Designing a minibinder for a Nocardioides NYN domain-containing protein

The target, an NYN domain-containing protein from Nocardioides: MVQTALLWDFDNVIVGKAHLRELASTLGALVDSGAPRIAAAHRHRYLAYRLLLSEHGFEVLSGGRRASGADRELLKRGRHLLGLGTRRFVVASNDGRFSALAPPGELQVVTMDPRQVSRRLARAAIDVRVLHIPNVGNRPEG

The starting binder: MEEIRSLMEVFTGQVKGVPELVRELKSVYRKFVSADKKKDKKAFKAADKEFDKVLDKIEKLLQ

This is the structural model for those sequences.
């Protein structure tokens, strides 16, 4: 059986507050109950939502205030998991940086909008899965 | 501003039993709203720094 981990780039694949529990539940269902579920976010979202995400089995990492801090923490954890035997990543992100986990890992990309997935990430992925969760509410433009 | 309002709602719910922190969150939110209306980047940055200070207090409380 292939060891799998779920990596959630919370700053990148996100929905309005009213739909966050649905998103977290949907993402969690993509991996077995024993698989690590790791989310990372900018400090503000980390502090606001870490308890909600923990209720859904996620370990939540703070990226601090730096723009790429969450990505760095999530990649660092992914590389650590590779060292522990993880070989498949379910990655909720559009960001091309996560292509760095394949190889040696296999990537399944999960996105709200396939047009936003970087070409680099799409080429590295064995599959791109599109979620259809209502994305109304409080996100900034862009 | 929609994300900031959502964050304020979430944090207010977390500290609803601590009126001082609720007042601090409201004060910071009003500063964000004012800065945004005036398109004042310096005031917005100052509000963001004040927000971080309130969040430091909230983080300690919820440990």

Every structure and binding effect described here is a computed prediction, and none has been measured.

1. The starting binder is the first template, meaning the best design so far. What happens when it receives L7V and L55I? L7 in binder helix 1 rests against target H44, while L55 in helix 3 lies against target H44 and L47. Result: The variant is predicted to bind far worse and has no reliable placement. Both new side chains branch close to the backbone, which may spoil the fit around H44, though either change could be responsible.

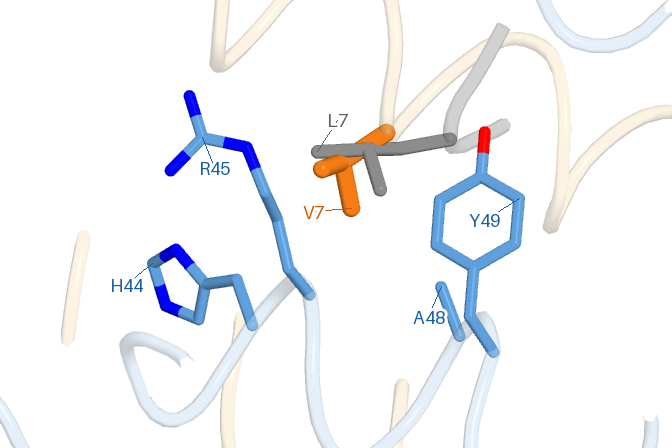
L7V beside target H44, R45, A48 and Y49, with the old side chain in gray, the new one in orange and target residues in blue. Only one of the repeated predictions is pictured each time, with dashes for its possible hydrogen bonds; only those that persist from model to model count as bonds in the text.

2. How does the template respond to E2N, E9N and V10M, all in helix 1? E2 grazes target N138, E9 forms a salt bridge with target K17, and V10 nestles among target K17, A48 and Y49. Result: A large predicted loss follows, and the binder's position is uncertain. Asparagine cannot supply the charge that paired with K17, and methionine may be too long for the space valine fills.

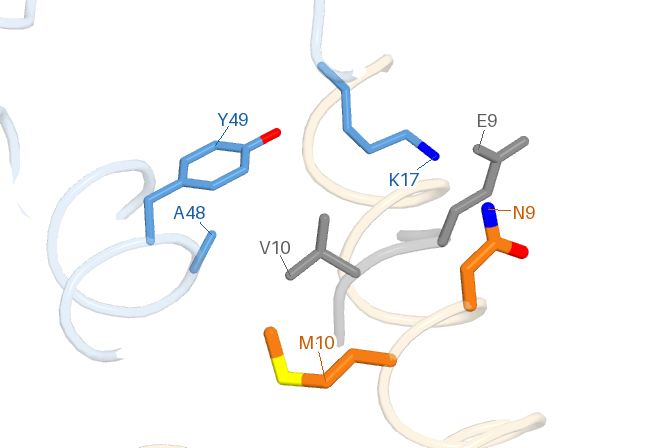
V10M and E9N overlaid on the template's pose, near target K17, A48 and Y49.

3. What do E9A, F11Y and L62K do together? E9 pairs with target K17, F11 presses against target L47 and A48, and L62 in helix 3 just reaches target R50. Result: The modelled interface deteriorates sharply, leaving no trustworthy pose. Plausible costs include the lost acid, a hydroxyl brought to a nonpolar patch and a positive charge near R50, but they cannot be separated.

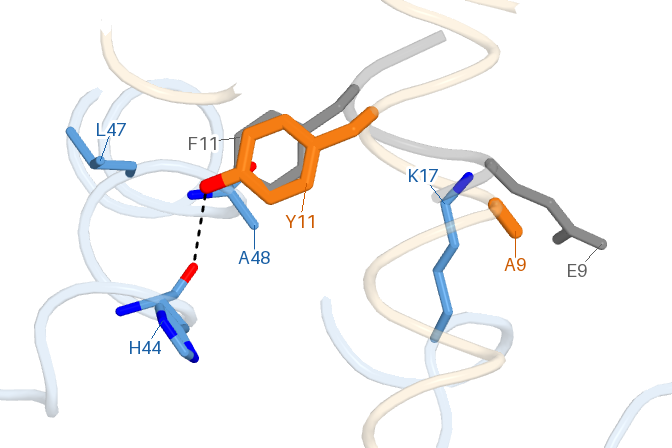
F11Y and E9A near target K17, H44, L47 and A48.

4. What if F11Y comes with V10G instead? These neighboring binder residues both touch target A48, with V10 also meeting K17 and Y49, and F11 meeting L47. Result: This variant is also predicted to bind much worse, with no dependable docking. Glycine removes a packing side chain and tends to loosen helices, so the tyrosine is not necessarily to blame.

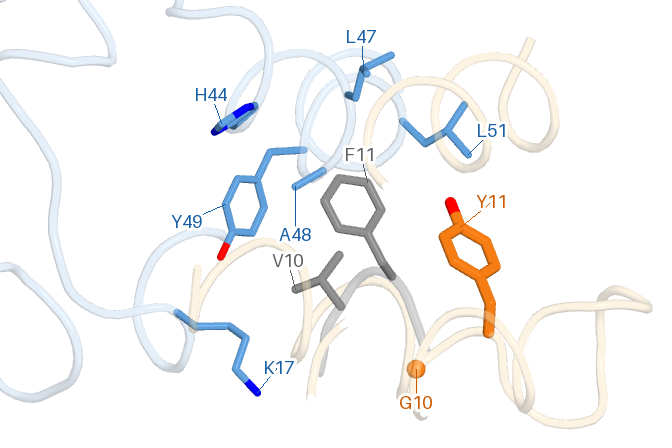
V10G and F11Y overlaid on the template's pose, with target K17, H44, L47, A48 and Y49.

5. What is the effect of F11T and Q14M? F11 covers target L47 and A48, and Q14, further along helix 1, hydrogen bonds to the backbone of A48. Result: The predicted loss is large, and no clear binding arrangement emerges. Threonine offers much less nonpolar surface than phenylalanine, and methionine cannot reproduce the amide's hydrogen bond. Either could matter.

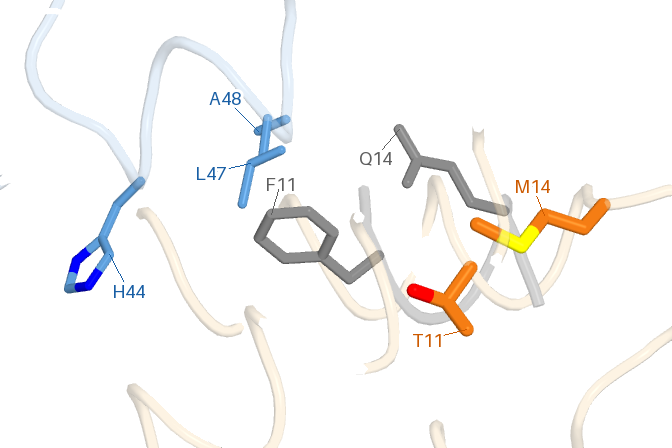
F11T and Q14M overlaid on the template's pose, beside target H44, L47 and A48.

6. How do the chemically conservative changes E3D and F11L fare? E3, near the start of helix 1, makes a salt bridge with target R45, and F11 sits against target L47 and A48. Result: Predicted binding is far worse, and the pose is unresolved. Aspartate keeps the charge and leucine stays hydrophobic, so the cause may be reduced reach or coverage at either position.

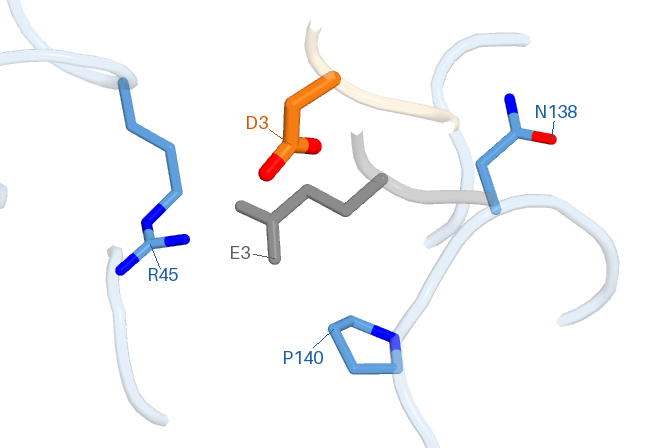
E3D overlaid on the template's pose, near target R45, N138 and P140.

7. What follows from combining L7V with E9S? In the template, L7 contacts target H44 and E9 pairs with target K17. Result: The modelled interface deteriorates greatly, although the binder still has a defined position. V7 touches target H44 and A48, while S9 only brushes K17. The missing salt bridge is a likely cost, but L7V also appears in the first variant's loss and may contribute despite keeping contact.

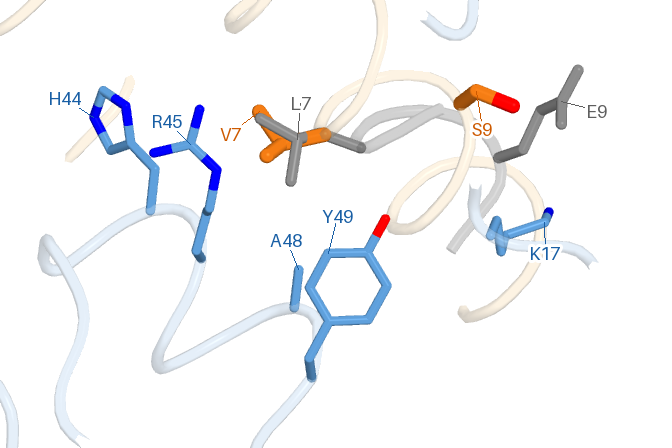
L7V and E9S with target K17, H44, R45, A48 and Y49.

8. What happens with S6E, V10T and D52E? S6 in helix 1 skims target K17 and Y49, and V10 fits against both and A48. D52 in helix 3 forms salt bridges with target R43 and R65, lies against R65 and hydrogen bonds to H44. Result: There is a large predicted loss, with no credible pose. Threonine puts a hydroxyl where valine has a methyl, possibly disturbing nonpolar packing, but this variant alone cannot single out a cause.

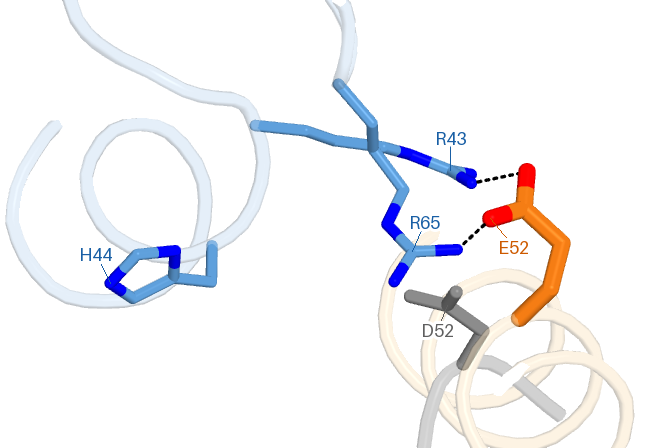
D52E beside target R43, H44 and R65.

9. How does the binder fare with Q14G, E59D and L62F? Q14 bonds to the backbone of target A48. In helix 3, E59 pairs with target R43 and leans on L47, while L62 lightly touches target R50. Result: The variant is predicted to bind far worse and cannot be placed reliably. Glycine may weaken helix 1, aspartate may fall short of its partners, or phenylalanine may crowd the edge of the site.

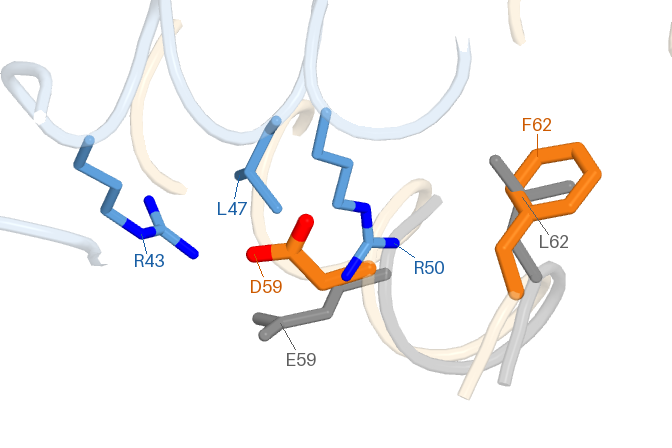
E59D and L62F overlaid on the template's pose, near target R43, L47 and R50.

10. What do two basic residues, E2R and Q14K, bring? E2 has only a glancing contact with target N138, and Q14 hydrogen bonds to the backbone of target A48. Result: Predicted binding is about the same, so the template stays. R2 hydrogen bonds to N138, and K14 rests against A48 without the original bond. That bond may be dispensable, or the new contacts may offset its loss.

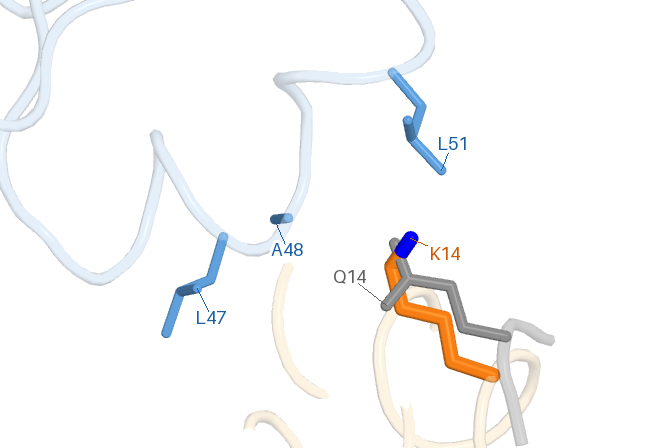
Q14K beside target L47, A48 and L51.

11. What about E2K and L62Q, at opposite ends of the binder? E2 grazes target N138, and L62 scarcely reaches target R50. Result: The modelled interface improves, and this variant becomes the template. K2 has no persistent target contact, whereas Q62 lies along R50 and hydrogen bonds to both R50 and the backbone of target L47. An amide that can donate and accept hydrogen bonds seems to suit this edge, making L62Q the likelier source of the gain, though it is not tested alone.

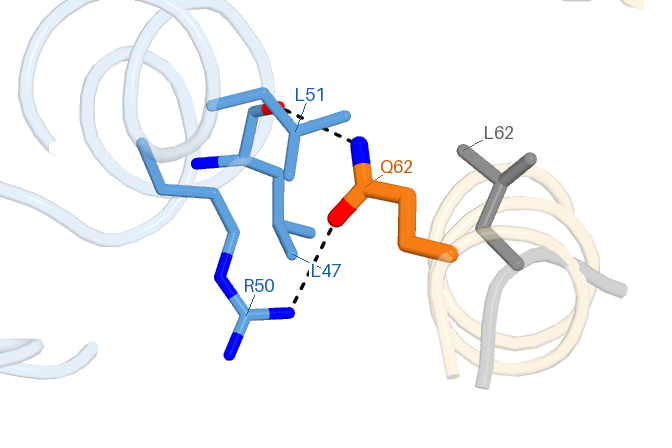
L62Q beside target L47, R50 and L51.

12. How does this template respond to D48N and D52E, a turn apart in helix 3? D48 forms a salt bridge with target R65, while D52 engages target R43, H44 and R65. Result: The variant is predicted to bind better, and both changes are carried forward. N48 gives up the salt bridge and only brushes H44. E52 keeps the salt bridges to both arginines, the hydrogen bond to H44 and the packing against R65. Its extra length might ease the geometry, but the contacts do not explain the gain. D52E is evidently tolerated here, despite its presence in variant 8.

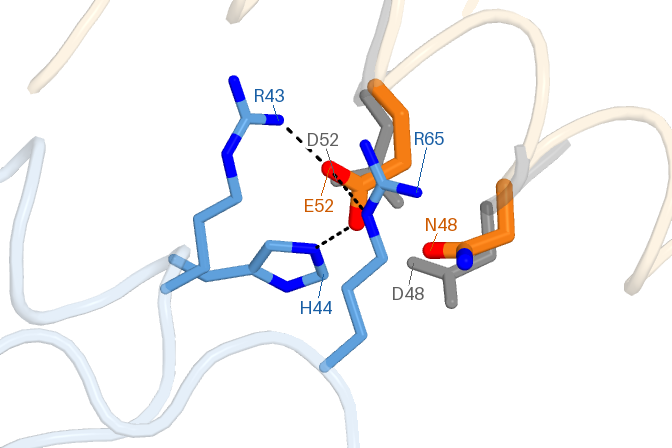
D52E and D48N with target R43, H44 and R65.

13. What comes of L7A and Q14P in helix 1? L7 lies against target H44, and Q14 bonds to the backbone of target A48. Result: A large predicted loss leaves the binder without a convincing pose. Alanine removes most of the side chain that meets H44, while proline lacks a backbone NH and may distort the helix.

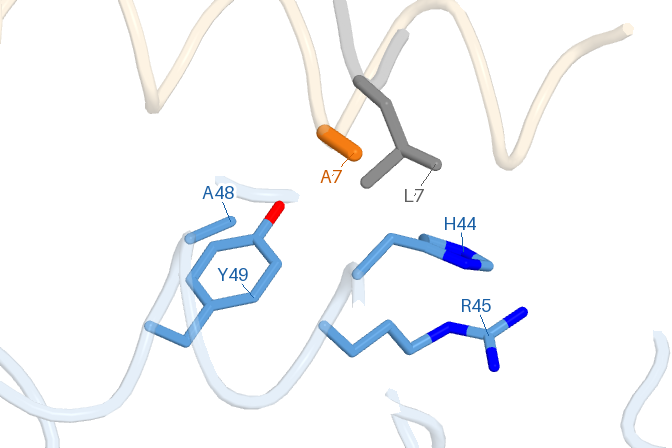
L7A near target H44, R45, A48 and Y49.

14. What if Q14M is paired with R5K? R5 in helix 1 has no lasting target contact, and Q14 has its hydrogen bond to target A48. Result: The prediction is essentially unchanged, and the template is kept. K5 stays clear of the target, and M14 rests on A48. Elsewhere, binder D56 gains a salt bridge with target R65, while binder Q62 loses its bond to target L47 and its packing against R50. Tolerance of methionine here points toward F11T as the problem in variant 5, although the templates differ.

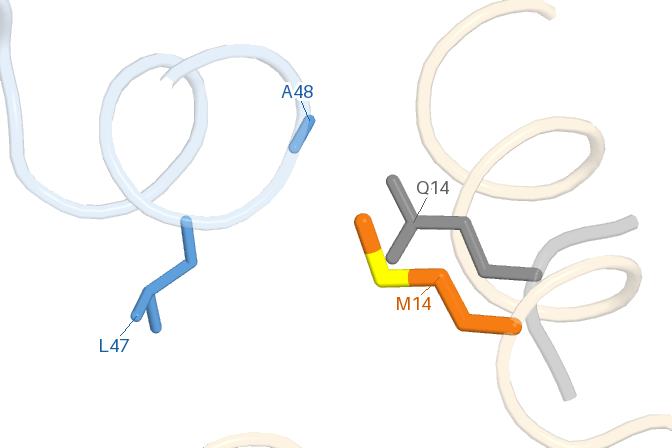
Q14M beside target L47 and A48.

15. What is the effect of E3F, S6A and F11L? E3 pairs with target R45, S6 skims target K17 and Y49, and F11 spans target L47 and A48. Result: The modelled interface deteriorates severely. F3 lies against target N138 with no salt bridge, A6 only grazes Y49, and L11 touches A48 but no longer L47. Losing the charge pair and some hydrophobic coverage probably outweighs the new contact. Like variant 6, this one alters positions 3 and 11 together, so their effects remain entangled.

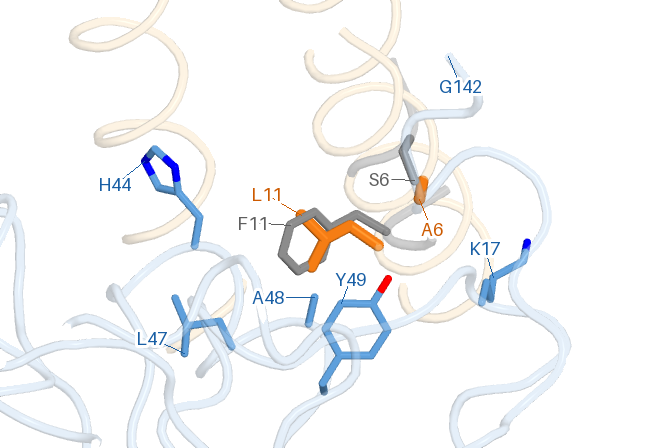
F11L and S6A with target K17, H44, L47, A48 and Y49.

16. What do S6E, G17N and K60P do? S6 makes light contact with target K17 and Y49. Neither G17, in a binder loop, nor K60, late in helix 3, contacts the target consistently. Result: There is a predicted gain, and all three changes are kept. E6 lies along target K17 and hydrogen bonds to its backbone, and binder D56 gains a salt bridge with target R65. Binder N17 and P60 stay off the target. The longer side chain at 6 plausibly holds the target's loop better, though the other changes could act through binder shape. With S6E and D52E both now accepted, V10T becomes the main suspect in variant 8.

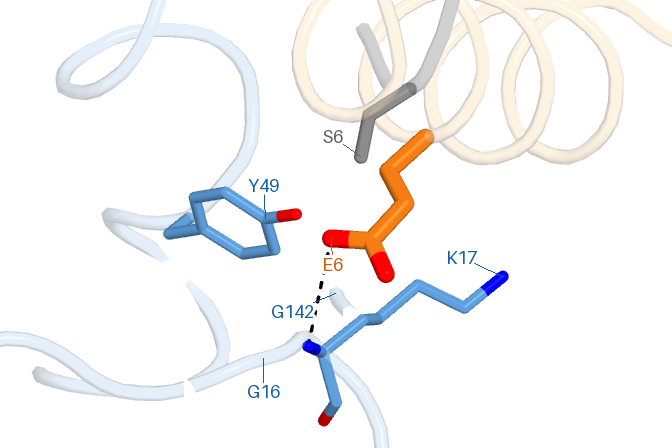
S6E near target G16, K17, Y49 and G142.

The best design overall is variant 16, which carries E2K, S6E, G17N, D48N, D52E, K60P and L62Q. It has a confidently modelled interface and is predicted to bind far better than the starting binder.

Its sequence: MKEIRELMEVFTGQVKNVPELVRELKSVYRKFVSADKKKDKKAFKAANKEFEKVLDKIEPLQQ

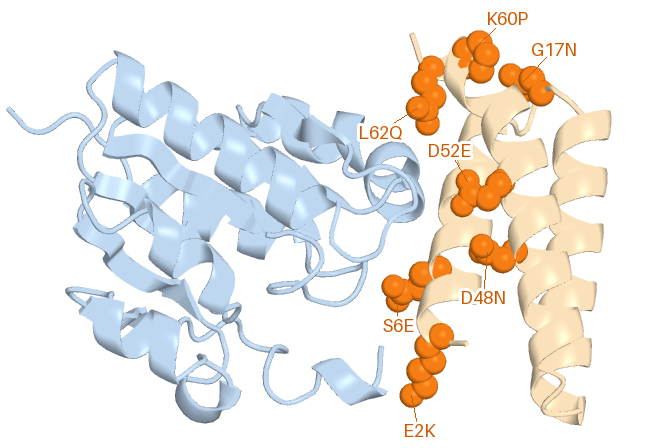
The final complex, with the target in pale blue, the binder in pale orange and side chains that differ from the start as orange spheres.

What does this target want from a binder? The predictions favor a hydrophobic center against the target helix bearing H44, L47, A48 and Y49, supplied by binder L7, V10, F11, F51 and L55. Around it, they favor acids facing the target's basic residues: E3 with R45, E9 with K17, E52 and D56 with R43 and R65, and E59 with R43. Binder F51 and D56 are never varied, so their importance is inferred from contacts alone.

At the edges, the predictions favor long polar side chains that reach the target's backbone, with E6 at K17 and Q62 at L47, where it also bonds to R50. Binder position 48 need not be acidic alongside E52. Position 14 accepts lysine or methionine as well as glutamine, and position 2 accepts basic residues, with K2 resting against target E141 in the final model.

The predictions argue against shrinking or reshaping binder residues 7, 10, 11 and 55, adding hydroxyls at 10 or 11, shortening or removing the acids at 3, 9 and 59, and putting glycine or proline in helix 1. Each of these warnings comes from combined changes, so it marks a risk without establishing the cost of any single substitution.